Side-chain choices in a minibinder against a Kutzneria PqqD family chaperone

The surface this binder covers combines an exposed strand edge, a hydrophobic loop patch of phenylalanine and leucines, and several acidic side chains. It belongs to the HPr-rel-A system PqqD family peptide chaperone from Kutzneria, and the sequence shown may be one domain of that protein.

Target sequence: MAKVQLDIPSYDRGIGLVSAWPDNYRLTVSVGADGKVSVVGDPAGLTGLAVQLLALAQPGVPTGAHEDLDDFLLVLDEGSAPLRLERA

Starting minibinder, 71 residues: QKPIGYRKDGWVYIVVKMTDTPMTPEERQDWYLADMRLSIRTLDPDITEEELEAEMAELRARMEARWAARQ

Computed backbone of the complex, before any changes:
């Protein structure tokens, strides 16, 4: 069984939610004709996505907190569908 | 992708900003650039104005290239 250690930016009410990404990665989101969502990334891109999900899961993050990911803002690879991650 | 933001130990950090307001692509670019400026100042209090402007110029150029490629 492999273990992975990730440093998640702590949620601070004064600063807000902080995202953290590796400095170089590939991550693509696509929606197929059948509506299936595909997320394809190299290890760094998948790790970055996991960090964003874990950051939203932290204690104290308010309901409605979210991160919008798309290819225009240089977060997702060109041609990706936009993706919202949101805390309920 | 090579995200822009506060760089430390092979990671790039951005203060997440949220908006519900619909925006044109140009408005989103302006909003994102303003948000990035604030994020870098928040996370790197020692950054000089010259260093910050250089980062912002690089980001603007990359976003404009990405926009041009979509048209």
């Amino acid at each position: 069984m492999a273990k992975v250690q990730l440093d998640i930016p702590s949620y601070d009410r004064g600063i807000g939610l902080v995202s953290a990404w590796p400095d170089n990665y590939r991550l693509t989101v696509s929606v197929g004709a059948d509506g299936k969502v595909s997320v394809v990334g190299d290890p760094a891109g998948l790790t970055g996505l996991a960090v964003q999900l874990l950051a939203l899961a932290q204690p104290g993050v308010p309901t409605g907190a979210h991160e919008d990911l798309d290819d225009f803002l240089l977060v997702l690879d060109e041609g990706s569908a936009p993706l919202r991650l949101e805390r309920a | 992708q090579k995200p822009i933001g506060y760089r430390k130990d092979g990671w790039v950090y951005i203060v997440v900003k949220m908006t519900d307001t619909p925006m044109t692509p140009e408005e989103r670019q302006d909003w994102y650039l303003a948000d990035m400026r604030l994020s870098i100042r928040t996370l790197d209090p020692d950054i000089t104005e010259e260093e910050l402007e250089a980062e912002m110029a690089e980001l603007r150029a990359r976003m404009e290239a990405r926009w041009a490629a979509r048209q």

At the start, the binder's second strand and its flanking loops form backbone hydrogen bonds with target L17, S19, W21 and D23. Its N-terminus lies by target Y25 and D77, and its two helices cover target F72, L73 and L74. All structures and changes in binding described here are computed, and none has been checked by measurement.

Each round makes one mutation in the parent, meaning the best design so far. Target residues are always marked as such, and all others belong to the binder.

Q: What does R7E, in the first strand, do to the starting design?

A: Predicted affinity increases, and R7E is carried forward. R7 only grazes target D23, and E7 has no lasting target contact, so local contacts do not explain the gain. Further away, Q1 gives up packing against target Y25, V75 and L76, but gains hydrogen bonds to target N24 and L74 and rests against the latter. The benefit may come indirectly from this reseated N-terminus.

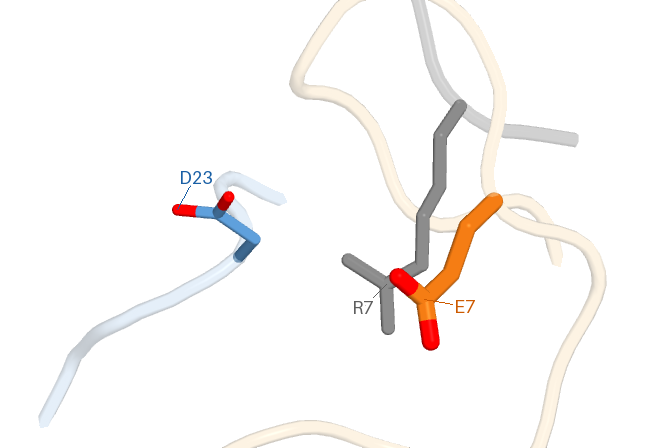
R7E beside target D23, with the old side chain gray, the new one orange and the target's residues blue. Here and below, any dashes link polar atoms that lie close in one sampled model; the text counts only contacts that most of the models share.

Q: How does P3M, in the N-terminal loop, compare with the parent?

A: It is a poorer predicted binder, so proline stays. Methionine keeps the contacts with target Y25, L74 and V75 and adds target W21, but Q1 loses hydrogen bonds to target N24, Y25 and L74. The longer side chain may gain its packing at the cost of displacing the terminus.

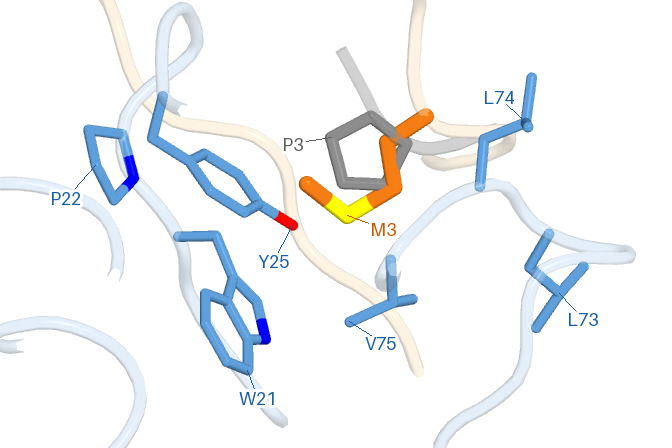
P3M among target W21, Y25, L74 and V75.

Q: What follows from R66Y in the second helix?

A: The mutation is predicted to be tolerated, and the parent stands. Arginine hydrogen-bonds to the backbone of target D71 and F72 and forms a salt bridge with target E78. Tyrosine instead lies against target L73 and L74, while R70 loses its salt bridge to target D71. Hydrophobic packing may roughly offset the lost polar contacts.

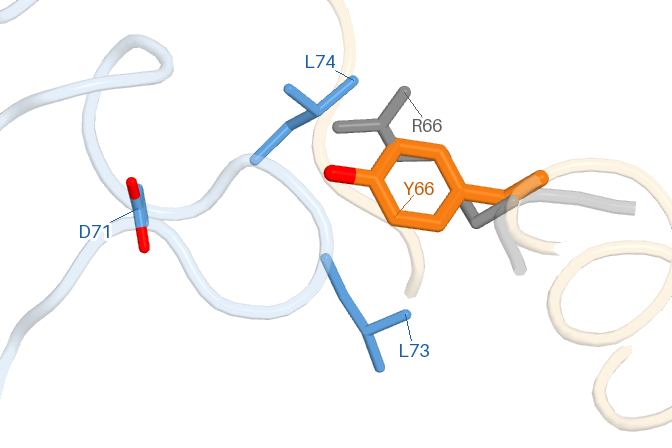
R66Y near target D71, L73 and L74, with the old binder laid onto the new pose.

Q: How does the design respond to S39L in the first helix?

A: The modelled interface improves, and S39L joins the parent. Serine hardly reaches target I15, whereas leucine settles against target V18. Both target side chains are aliphatic, so they probably suit a nonpolar neighbour better than a small hydroxyl group.

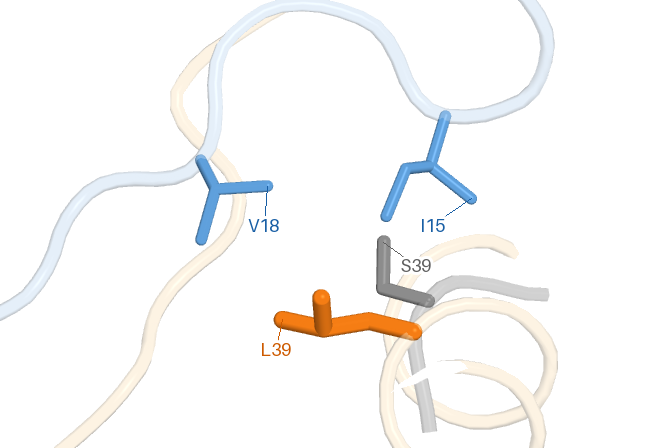
S39L with target I15 and V18.

Q: What is the effect of Q1M at the N-terminus?

A: Predicted affinity is about unchanged, and glutamine is retained. Methionine cannot make glutamine's side-chain hydrogen bonds to target L74, L76 and D77, but it preserves the backbone bonds to target N24 and Y25 and the contact with target L74. This suggests that the main chain matters more here than the side-chain amide.

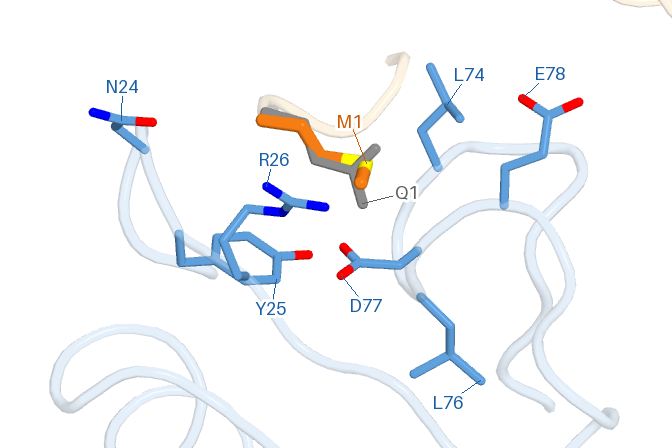
Q1M among target N24, Y25, L74, L76 and D77.

Q: Back in the first helix, how does L39M fare?

A: The modelled interface holds level, so leucine remains. Methionine loses the packing against target V18 and only brushes target I15. That particular contact therefore seems dispensable, and what leucine and methionine share, a hydrophobic side chain of moderate size, may count for more.

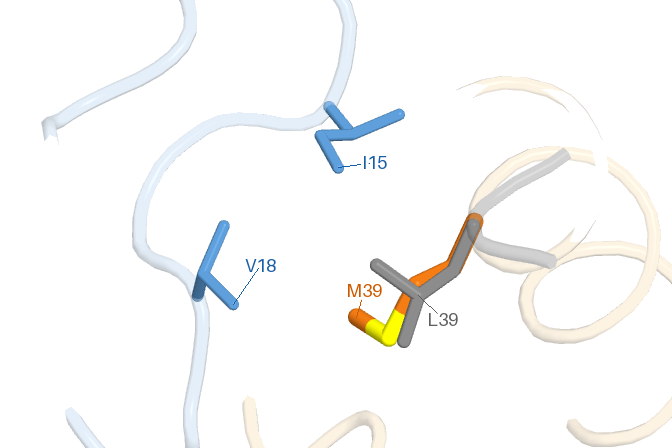
L39M beside target I15 and V18.

Q: What happens with V12L in the second strand?

A: Predicted affinity decreases, and the mutation is dropped. Backbone pairing with target W21 survives, but valine's contact with target D23 disappears, as do the Q1 hydrogen bonds to target N24, Y25 and L74. Valine branches at its beta carbon and favors strands, so leucine may support the local geometry less well.

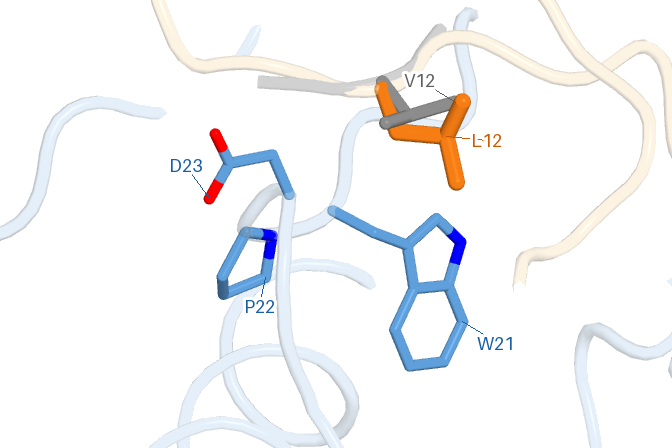
V12L alongside target W21, P22 and D23.

Q: Where does E7H, in the first strand, leave the design?

A: It is predicted to be damaging, and glutamate stays. Histidine replaces a close approach of like charges with a hydrogen bond to target D23, which looks attractive locally. However, Q1 loses its bonds to target N24, Y25 and L74. Across arginine, glutamate and histidine, the outcome seems to follow the seating of the N-terminus more than charge matching.

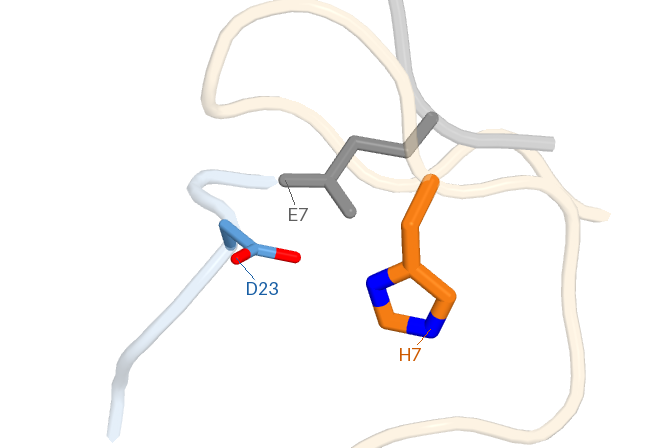
E7H next to target D23.

Q: How does V12F, in the second strand, compare with the parent?

A: The modelled interface deteriorates, so valine is kept. Phenylalanine retains both the backbone bond to target W21 and the packing against target D23, leaving the decline unexplained by contacts. Taken with leucine, it suggests a preference for a compact, beta-branched residue.

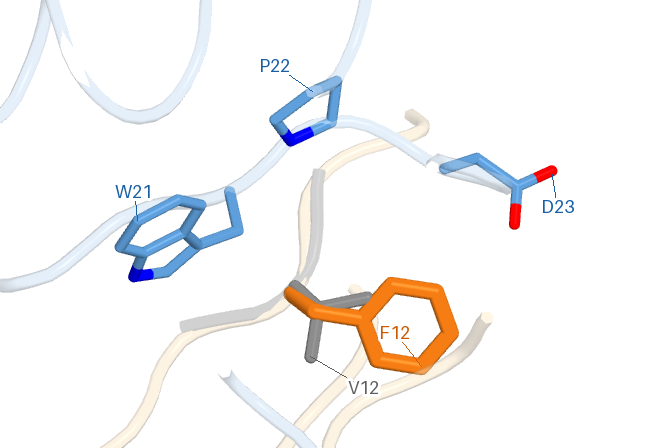
V12F with target W21, P22 and D23.

Q: Further along that strand, what does I14G do?

A: It gives a better predicted binder, which becomes the parent. Glycine sheds isoleucine's packing against target S19, W21 and V75, but keeps the backbone pairing with target S19 and adds another hydrogen bond to it. W11 now meets target V51, while V16 and M18 meet target L17. Removing the side chain may let the strand settle closer.

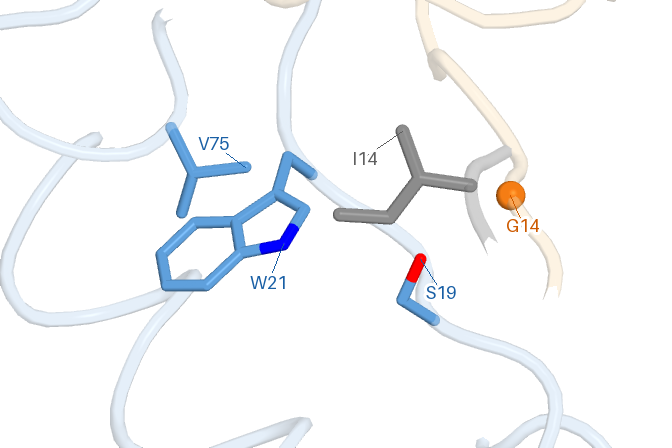
I14G near target S19, W21 and V75.

Q: What comes of P3A in the N-terminal loop?

A: Alanine is predicted to be tolerated, though it is not adopted. In this parent, proline touches target W21, Y25 and V75, and alanine keeps only the last of these. Given the methionine result, this position appears to accept a smaller side chain more readily than a longer one.

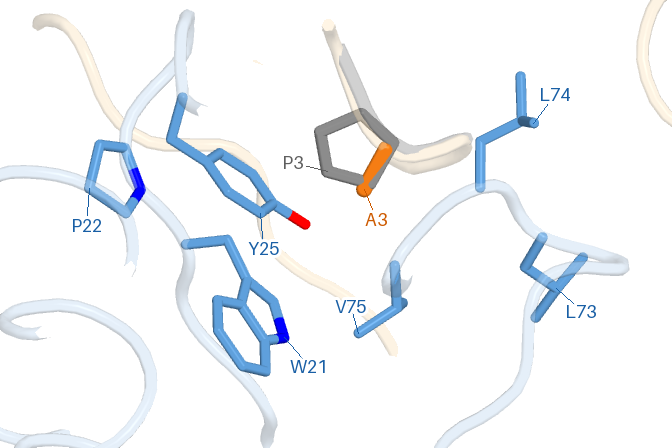
P3A among target W21, Y25 and V75.

Q: How does A34E, in the first helix, affect the design?

A: Predicted affinity stays about level, and the parent is unchanged. Neither alanine nor glutamate makes a persistent contact with the target, so the added charge probably has little to act on.

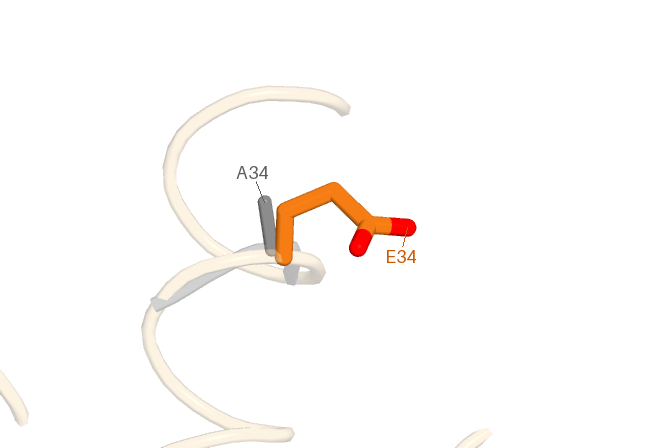
A34E, with no target residue close enough to be drawn.

Q: In the same helix, what is the result of L39F?

A: This variant is a poorer predicted binder and is set aside. Leucine here contacts both target I15 and V18. Phenylalanine holds only target V18, and neighbouring L38 also loses target I15. A rigid ring may fit this patch less well than leucine or flexible methionine.

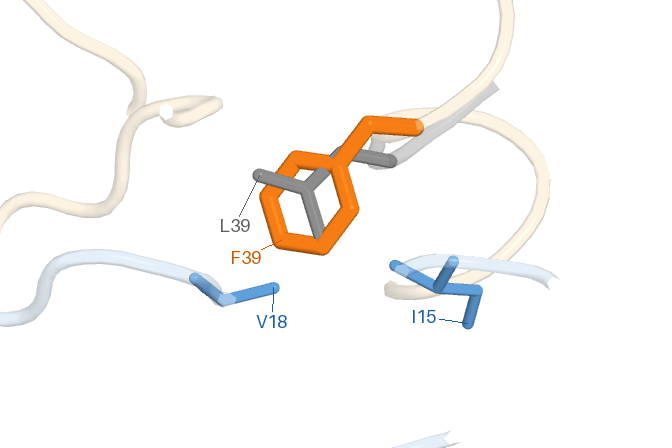
L39F beside target I15 and V18.

Q: What does R28A, earlier in the first helix, change?

A: The modelled interface is about as good as before, and arginine remains. Shortening the side chain removes its contact with target F72. The second helix also covers that ring, which may make the contribution of R28 redundant.

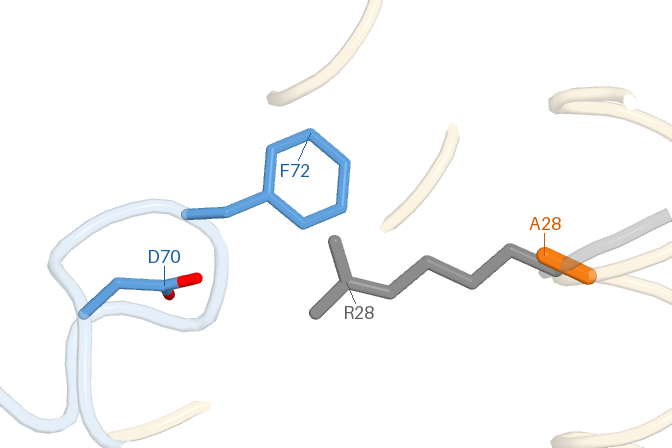
R28A with target D70 and F72.

Q: How does T19N fare in the loop after the second strand?

A: It is predicted to be neutral and is not carried forward. Threonine and asparagine both merely skim target H66, consistent with a peripheral position where one small polar residue can stand in for another.

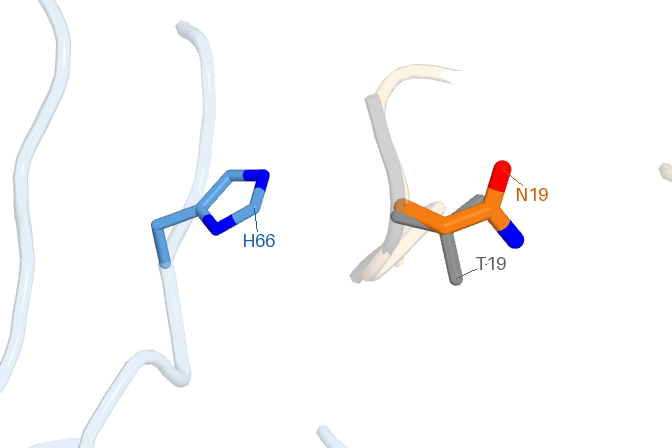
T19N next to target H66.

Q: What happens when the second strand carries V15L?

A: Predicted affinity decreases, so valine stays. Both residues make only glancing contact with target I15, L17 and S19. Elsewhere, Y13 gains target V18, but M18 loses target Y11 and L38 loses target I15. The cost may be indirect, with leucine's different shape shifting other parts of the binder.

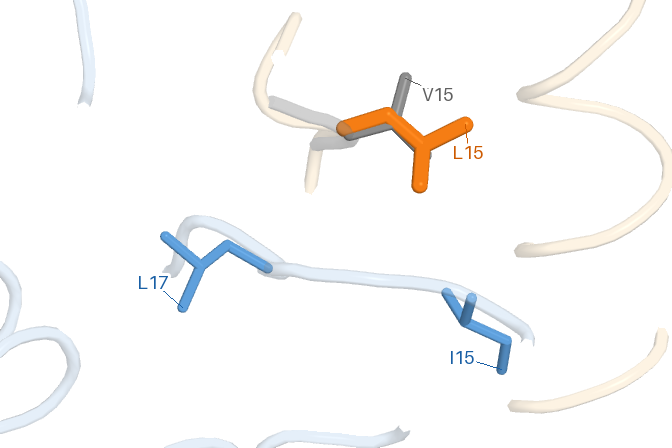
V15L near target I15 and L17.

Q: How does the design respond to M63W in the second helix?

A: The mutation is predicted to be advantageous and enters the parent. Methionine scarcely reaches target F72 and L73, whereas tryptophan lies against both. Its broad indole ring plausibly buries enough of this hydrophobic patch to outweigh two losses: the P3 contact with target W21 and the V16 backbone bond to target L17.

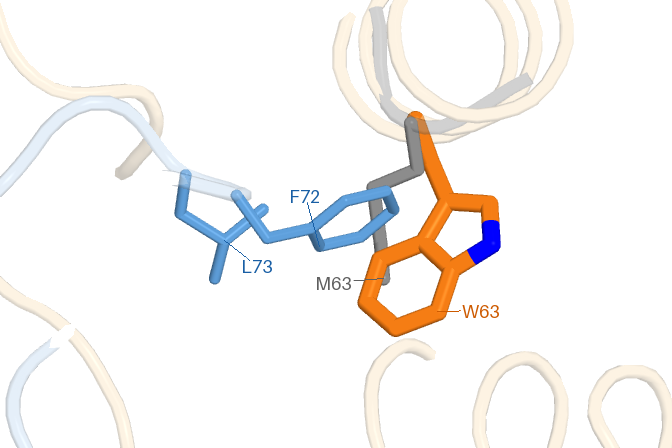
M63W with target F72 and L73.

Q: What is the effect of G14R in the second strand?

A: The modelled interface deteriorates, and glycine is retained. Arginine preserves the hydrogen bonds to target S19 and reaches target L73, while M18 trades target L17 for target H66. The contacts lost with M63W also return, so contacts alone give no clear explanation. Since isoleucine and arginine both trail glycine, bulk at this position is a plausible liability.

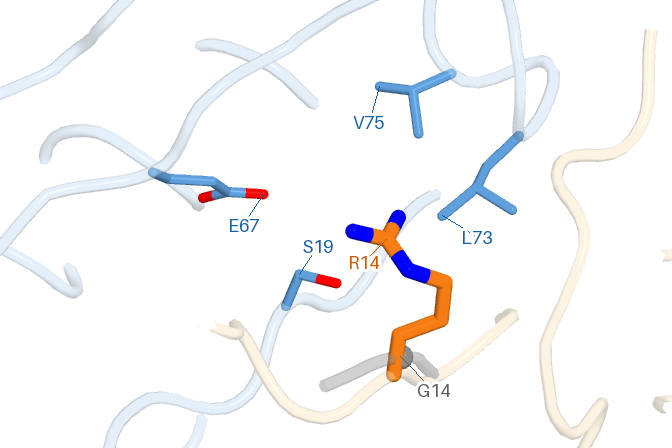
G14R among target S19, E67, L73 and V75.

Q: How does M18Y, in the loop after that strand, compare with the parent?

A: It is a poorer predicted binder, so methionine stays. Tyrosine keeps the contact with target A65 but exchanges target L17 for target H66. Nearby, D20 loses its salt bridge with target R84, although it also escapes the like charge of target D68. The ring may reposition the loop at a cost that new contacts at Q1, P3 and V16 do not repay.

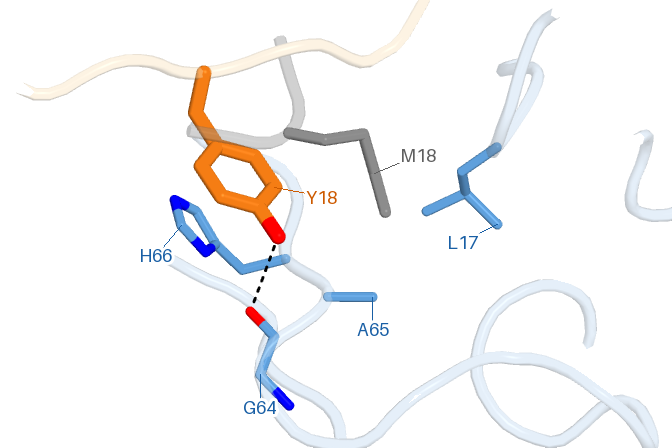
M18Y near target L17, A65 and H66.

The best design overall carries R7E/I14G/S39L/M63W. It is a far better predicted binder than the start, and its interface is modelled with confidence.

Final sequence: QKPIGYEKDGWVYGVVKMTDTPMTPEERQDWYLADMRLLIRTLDPDITEEELEAEMAELRARWEARWAARQ

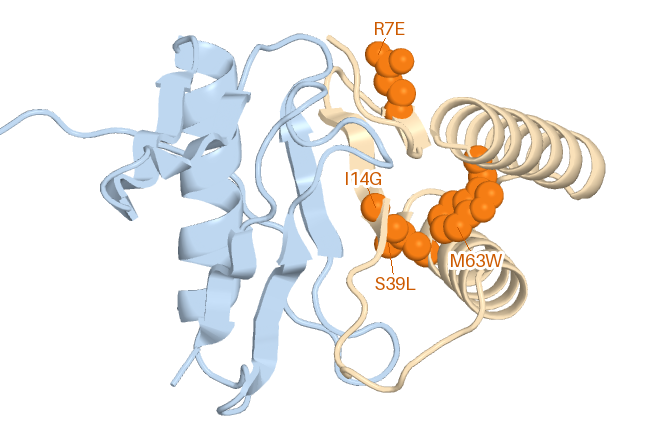
The whole final complex, with the target pale blue, the binder pale orange and the side chains that differ from the start as orange spheres.

Against this target, the predictions favor a binder strand that pairs closely with target S19 through D23. They prefer glycine at position 14 to isoleucine or arginine, and valine at positions 12 and 15 to the larger residues tried. Around the strand, they favor hydrophobic side chains sized to their patches: tryptophan at 63 over target F72 and L73, leucine or methionine at 39 near target I15 and V18, and methionine at 18 against target L17 and A65.

The models also favor an N-terminal backbone bonded to target N24 and Y25, together with proline or alanine at 3 and glutamate at 7, whose benefit appears indirect. R66 and R70 pair with target E78 and D71, but those salt bridges seem replaceable, and positions 1, 19, 28 and 34 each accept the substitution tried. The predictions argue against added bulk along the pairing strand, aromatic rings at 18 or 39, and mutations such as P3M or E7H that gain a local contact while the N-terminus loses its hydrogen bonds.